User: The target is a DUF551 domain-containing protein from Oxalobacteraceae.

Target sequence: MNLIETLTWIPVSERLPDSDITVLLFDPAANEPVWLGFWNDADNCWYYVDAEEATPTHWAEMPEGPTE

Starting binder sequence: SVLERLRRRLEELQAAVDYRLPYGYDMADFIKALLGLVSKMEAGRDRHKVEAALESIEKTLERMIAEIESEESARRMSEILEVVRELLRAIRS

Predicted complex (target, then binder):
């Protein structure tokens, strides 16, 4: 039986993740619409994990992935 | 240099990724991100933002290691975390 893991996409307008915790970001207008990033309280903005600024519409907790 | 050594270490860790392990894909994604950050550090670009990204990866790995039951995943994430901490030391020096 295969493990099924679901993602919950949270609008950034509803709530923010903990500051500096890496999450998945969704931006349909970006070159790569789904990528890793984080919210930064100090700068009051989003960043991708490659240090580029981000303007996501939604975020989701990082999945664990298959566990064998 | 320190960055060249750390890049080679990240490439070793990338080659060793085991997608069957818990967080295997996450480890692969973090290593990919870290290789990009090394390139920015080598170019001398965006120091503040690079440091923030490294701190995000550090904090997240620490939480994952604290929560995970898999001893092997924890060990592998700890190896990645060691590189993150060396990169933070390098950028802060």
């Amino acid at each position: 039986m295969n493990l099924i893991e679901t993602l919950t996409w949270i609008p950034v307008s509803e709530r923010l993740p903990d500051s500096d915790i890496t999450v998945l970001l969704f931006d349909p207008a970006a070159n790569e619409p789904v990528w890793l990033g984080f919210w930064n309280d100090a700068d009051n903005c989003w960043y991708y994990v490659d240090a580029e600024e981000a303007t996501p519409t939604h975020w989701a907790e990082m999945p664990e992935g298959p566990t064998e | 240099s320190v960055l060249e050594r750390l890049r080679r270490r990240l490439e070793e860790l990338q080659a060793a990724v085991d997608y069957r392990l818990p967080y295997g894909y996450d480890m692969a994604d973090f290593i990919k991100a870290l290789l990009g950050l090394v390139s920015k550090m080598e170019a001398g670009r965006d120091r503040h933002k690079v440091e923030a990204a490294l701190e995000s990866i550090e904090k997240t790995l620490e939480r994952m290691i604290a929560e995970i039951e898999s001893e092997e995943s924890a060990r592998r994430m700890s190896e990645i975390l060691e590189v993150v901490r060396e990169l933070l030391r390098a950028i802060r020096s």

All structures here are predicted, and the outcomes come from scoring their interfaces rather than from measurement.

How does p.Ala52Phe fare in the binder?

Model: It is far inferior to the starting design by the score. Binder Ala52, on helix 3, rests against target Phe38, and with phenylalanine there the binder cannot be placed reliably. The ring may be too large for the space, though there are no dependable contacts to confirm this. The starting design remains the template.

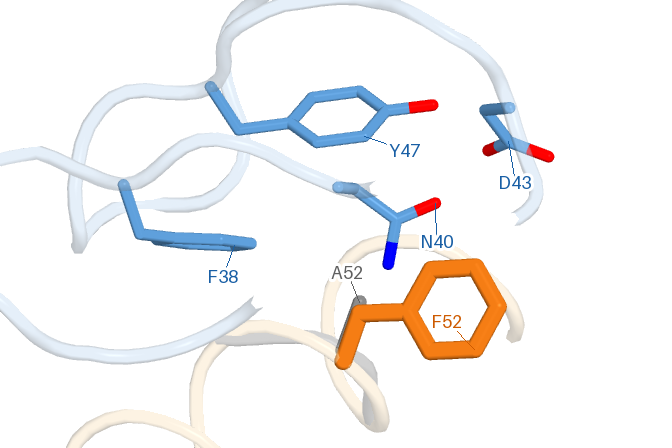
Binder p.Ala52Phe, with the old side chain gray, the new one orange, and target Phe38, Asn40, Asp43 and Tyr47 blue. Throughout, dashed lines are the polar contacts of just the one model drawn; the discussion ignores those that don't recur across predictions.

User: What about p.Asp26Phe?

Model: This candidate is superior by the score and becomes the template. On binder helix 2, Asp26 lies against target Met62; phenylalanine keeps that contact and reaches target Leu36 too. A nonpolar ring probably suits these hydrophobic side chains better than a carboxylate does. The gain comes even though binder Ala53 and Met64 lose contact with target Val49 and Met62, respectively.

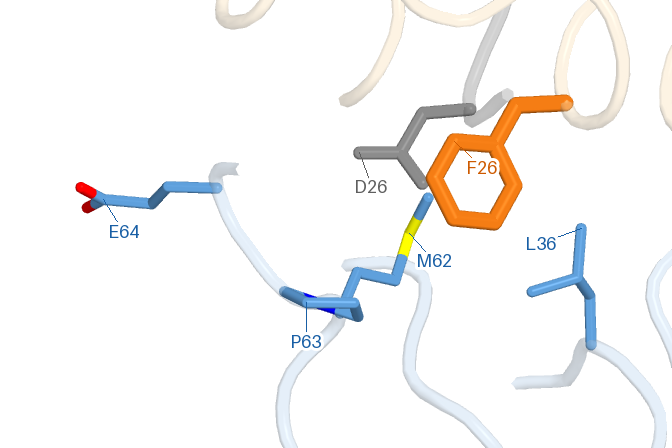
Binder p.Asp26Phe beside target Leu36, Met62, Pro63 and Glu64.

User: And p.Ala53Ile on that template?

Model: By the score, it is greatly inferior. Binder Ala53, on helix 3, fits against target Phe38 and Ala51, whereas the isoleucine version has no trustworthy predicted arrangement. The likely reading is that a methyl group fits here and a larger, branched side chain does not.

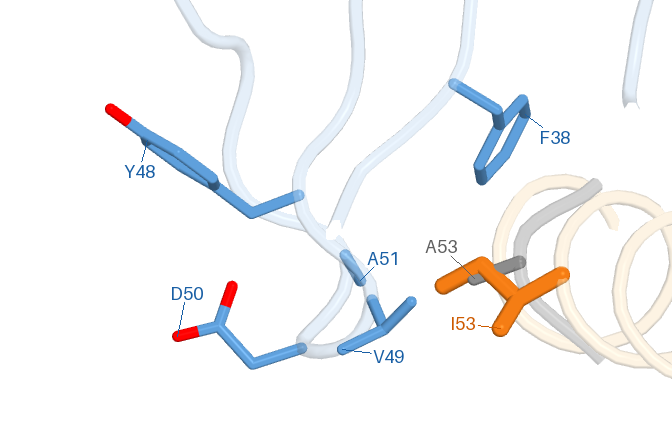
Binder p.Ala53Ile with target Phe38, Val49, Asp50 and Ala51.

User: What does p.Ala52Ile do?

Model: It proves superior by the score, so Ile52 joins Phe26 in the template. Where alanine meets only target Phe38, isoleucine also reaches target Asn40 and Tyr47. Given the phenylalanine result, this partly aromatic patch seems to reward extra nonpolar bulk within limits of size or shape. Elsewhere, binder Pro22, Phe26 and Met64 gain contacts with target Glu64, Leu24 and Met62, respectively, while binder Ser56 loses its hydrogen bond to target Thr22.

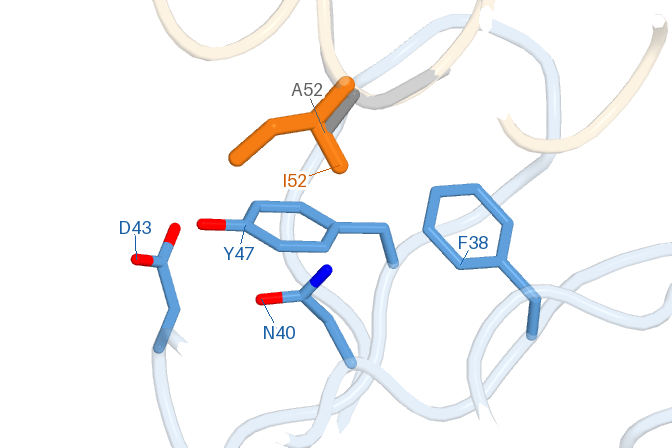
Binder p.Ala52Ile beside target Phe38, Asn40, Asp43 and Tyr47.

User: How does p.Ser56Pro compare?

Model: The score rates it far inferior to the template. Binder Ser56, in helix 3, hydrogen-bonds to the backbone of target Asp20 and lies against target Phe38. Proline keeps the latter contact and makes a backbone hydrogen bond to target Thr22, but loses target Asp20. Farther away, binder Tyr23 loses its backbone pairing with target Glu64. Proline lacks an amide hydrogen and may distort the helix enough to alter how the binder sits.

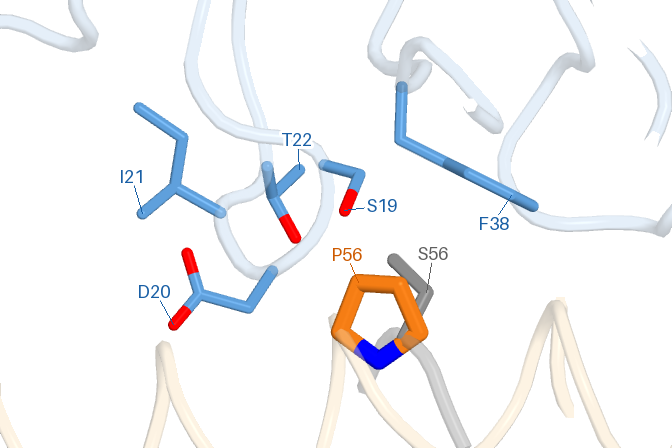
Binder p.Ser56Pro with target Asp20, Ile21, Thr22 and Phe38.

User: What comes of p.Phe30Tyr + p.His48Arg?

Model: The pair is superior by the score, and both replacements enter the template. On binder helix 2, Phe30 touches target Thr22 and Met62. Tyrosine instead nestles against target Thr22, Leu36 and Val49, and adds a hydrogen bond to that threonine. On binder helix 3, Arg48 forms a salt bridge with target Asp43 in place of histidine's hydrogen bond. Binder Tyr25 also gains a hydrogen bond to the backbone of target Pro63. Either replacement could help, and this candidate cannot separate them.

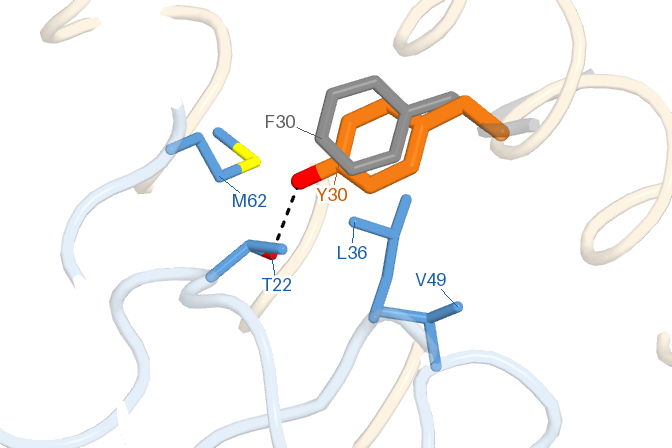
Binder p.Phe30Tyr among target Thr22, Leu36, Val49 and Met62.

User: What happens with p.Arg48Asn?

Model: It is about level by the score, and the template keeps Arg48. The shorter, neutral asparagine gives up the salt bridge to target Asp43 and finds no consistent partner, which suggests that the bridge contributes little.

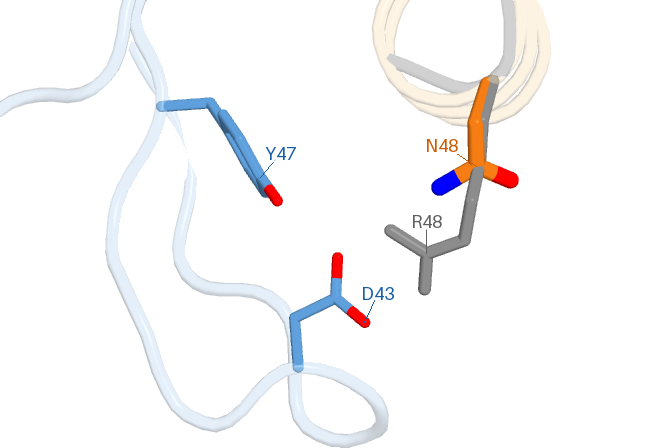
Binder p.Arg48Asn with target Asp43 and Tyr47.

User: And p.Arg48Leu?

Model: Again the score hardly moves. Leucine likewise loses the bridge to target Asp43 and makes no lasting contact. With charged, polar and nonpolar side chains faring alike, binder position 48 looks peripheral.

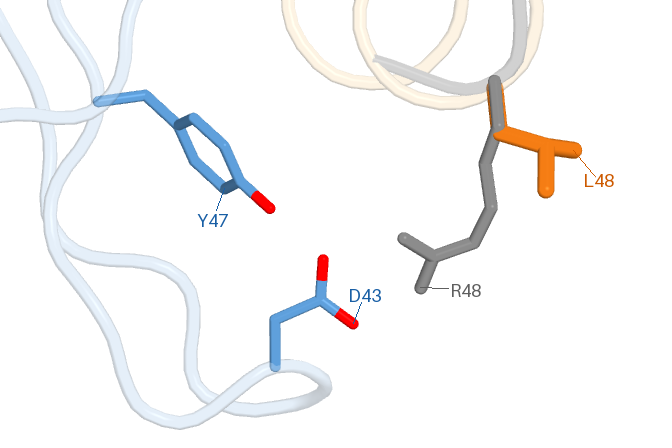
Binder p.Arg48Leu with target Asp43 and Tyr47.

User: How about p.Lys40Leu?

Model: This candidate is comparable to the template by the score and is not adopted. Binder Lys40, on helix 2, hydrogen-bonds to the backbone of target Asp50 and forms a salt bridge with target Glu52. Leucine merely grazes the aspartate. Polar contacts compete with water, which may be why losing these costs so little.

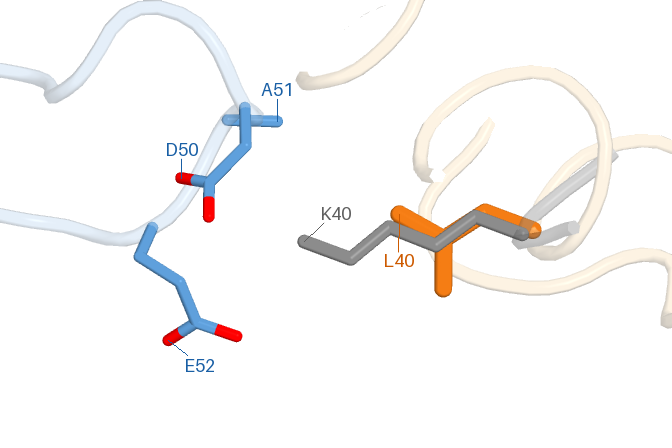
Binder p.Lys40Leu near target Asp50, Ala51 and Glu52.

User: Where does p.Leu37Asn + p.Lys49Arg land?

Model: Roughly even by the score, leaving the template unchanged. On binder helix 2, Asn37 retains leucine's contact with target Asp50 and adds a hydrogen bond to the backbone of target Val49. On binder helix 3, Arg49 stays against target Tyr47 but lacks lysine's salt bridge to target Glu53. The effects may cancel, or both may be small.

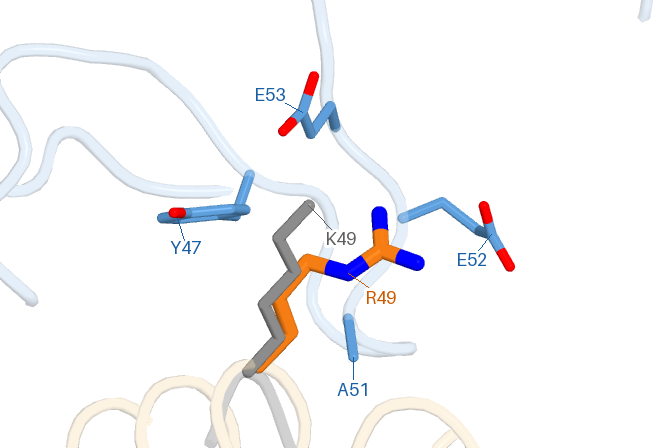
Binder p.Lys49Arg beside target Tyr47, Ala51, Glu52 and Glu53.

User: What about p.Lys40Leu + p.Ser56Ala?

Model: The score shows no real difference, so neither is carried forward. Binder Leu40 again gives up the polar contacts with target Asp50 and Glu52. Binder Ala56 loses serine's hydrogen bond but still sits against target Asp20 and Phe38, and binder Lys59 picks up contact with target Asp20. Since p.Lys40Leu alone changes little, the serine hydroxyl appears dispensable when a small, helix-friendly residue takes its place.

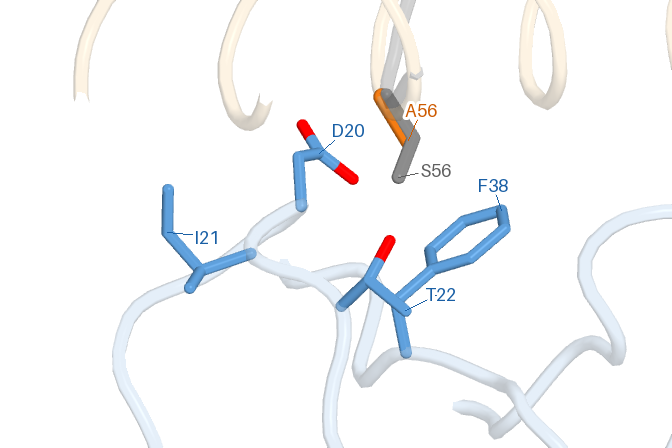
Binder p.Ser56Ala with target Asp20, Ile21, Thr22 and Phe38.

User: How does p.Phe26Ser + p.Lys59Arg fare?

Model: It is on a par with the template by the score and is set aside. Binder Phe26 covers target Thr22, Leu36 and Met62, while serine only brushes the last two. On binder helix 3, Arg59 preserves lysine's hydrogen bond to the backbone of target Ser19 and its contact with target Ile21, adding a salt bridge to target Asp20. That bridge might offset the lost packing. Alternatively, part of the earlier gain at binder position 26 may come from simply removing aspartate's charge.

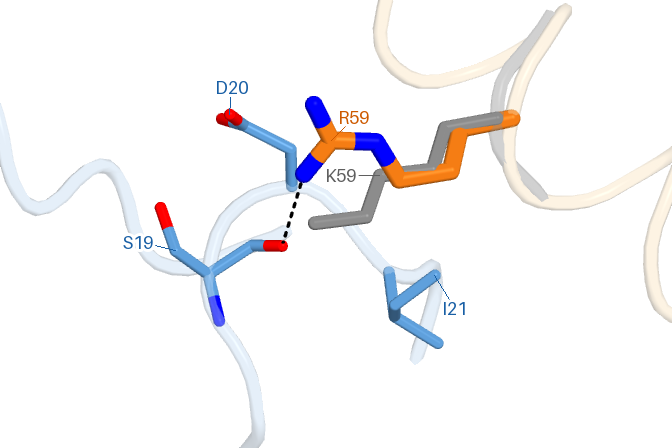
Binder p.Lys59Arg beside target Ser19, Asp20 and Ile21.

User: What does p.Tyr30Trp give?

Model: A near tie by the score, so the template retains Tyr30. Tryptophan also hydrogen-bonds to target Thr22, but leans on target Met62 instead of Leu36 and Val49. Nearby, binder Tyr25 loses its hold on target Pro63 as binder Phe26 gains contact there. Either hydrogen-bonding aromatic seems to suit this partly polar spot.

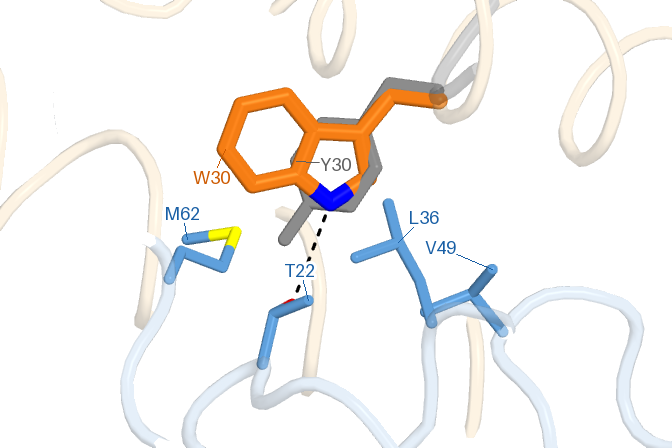
Binder p.Tyr30Trp among target Thr22, Leu36, Val49 and Met62.

User: And p.Arg20Lys + p.Arg63Glu?

Model: By the score, they leave things much the same, and the template stands. At binder loop position 20, either side chain only skims the target's tail around Pro66 and Thr67. On binder helix 3, Glu63 loses arginine's salt bridge to target Asp18 and most of its contact with target Ile21. Tolerance of a charge reversal suggests that this bridge is not essential.

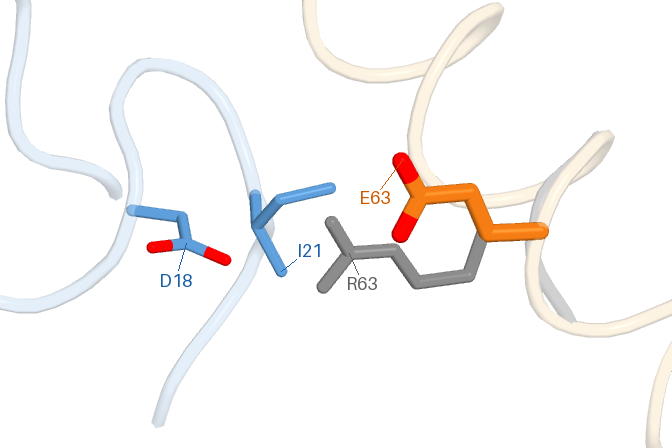
Binder p.Arg63Glu with target Asp18 and Ile21.

User: What happens with p.Tyr23Asn + p.Ser56Leu?

Model: This candidate is inferior by the score, and by a wide margin. Binder Tyr23, in a loop, lies along target Pro63 and Glu64 and pairs backbone to backbone with the latter; asparagine holds no stable contact. Binder Leu56 touches target Asp20, Ile21 and Phe38 without serine's hydrogen bond. The whole binder shifts: its Pro22 leaves the target's tail, its Tyr25 loses the hydrogen bond to target Pro63, and its Lys32 gains a salt bridge to target Glu32. Loss of the tyrosine ring, crowding by leucine, or both could be responsible.

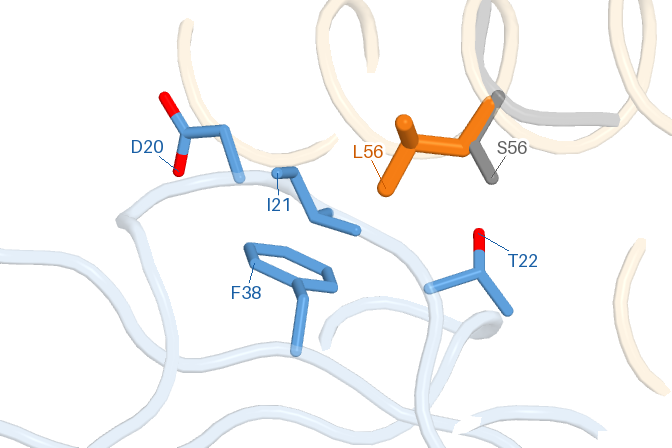
Binder p.Ser56Leu, with the old binder laid onto the new pose, beside target Asp20, Ile21, Thr22 and Phe38.

User: How does p.Arg20Ser compare?

Model: It is essentially equivalent by the score and is not kept. Binder Arg20 has only glancing contact with target Pro66, Thr67 and Glu68, and serine still grazes the first two, so there is apparently little to lose.

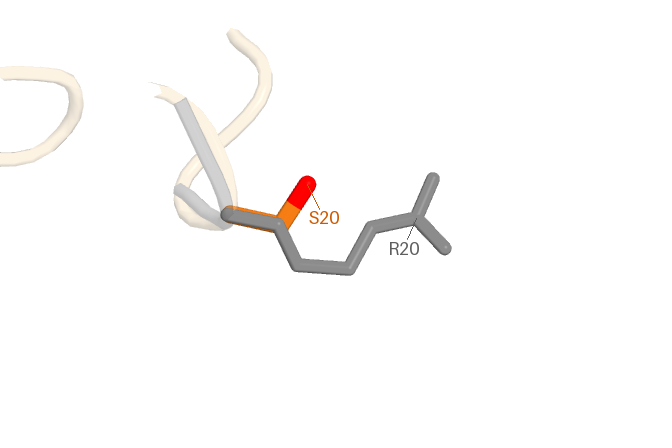
Binder p.Arg20Ser, with no target residue near enough to draw.

User: What about p.Ser56Pro on the current template?

Model: It comes out inferior by the score. Proline touches target Asp20, Ile21 and Phe38 but lacks serine's hydrogen bond to the target backbone, and binder Tyr23 and Tyr25 lose their contacts with target Pro63. Alanine does without the same hydrogen bond, so disturbance of the helix is the likelier cause.

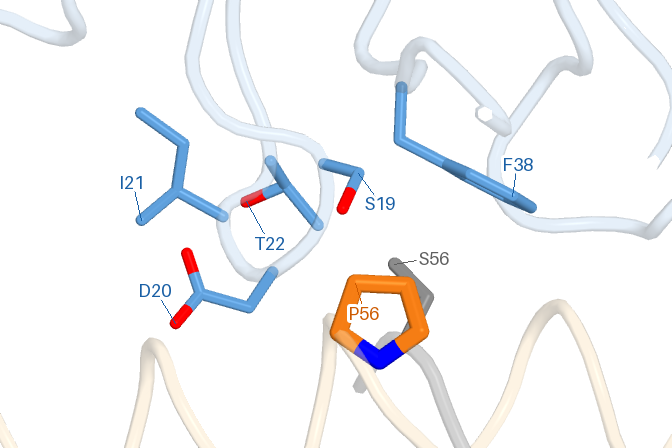
Binder p.Ser56Pro beside target Ser19, Asp20, Ile21, Thr22 and Phe38.

User: Which design is best overall?

Model: The template carrying p.Asp26Phe + p.Phe30Tyr + p.His48Arg + p.Ala52Ile. It is far superior to the starting design by the score, and its interface is predicted with confidence.

Final sequence: SVLERLRRRLEELQAAVDYRLPYGYFMADYIKALLGLVSKMEAGRDRRKVEIALESIEKTLERMIAEIESEESARRMSEILEVVRELLRAIRS

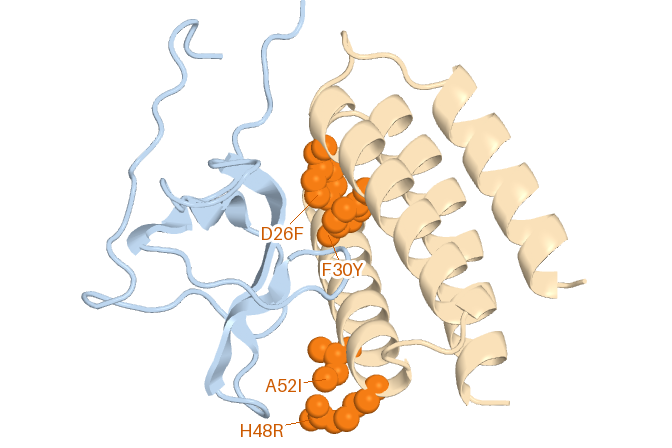
The whole final complex, with the target pale blue, the binder pale orange, and side chains that differ from the start as orange spheres.

User: What does this target want from a binder?

Model: The predictions favor well-fitted nonpolar packing from both contacting helices. On binder helix 3, that means isoleucine at 52 against target Phe38 and Tyr47, alanine at 53, and a small serine or alanine at 56. On helix 2, they favor phenylalanine over aspartate at 26, facing target Leu36 and Met62, although serine is tolerated alongside binder Arg59. Position 30 suits an aromatic that can hydrogen-bond to target Thr22. The binder loop around Tyr23 also looks worth preserving, since several inferior candidates loosen its contact with target Pro63 and Glu64.

Binder positions 20, 40 and 48 appear permissive, as do 37, 49 and 63 on the weaker evidence of paired replacements, so individual salt bridges seem to add little to predicted binding. The predictions disfavor phenylalanine at 52, isoleucine at 53, proline at 56, and asparagine at 23 combined with leucine at 56.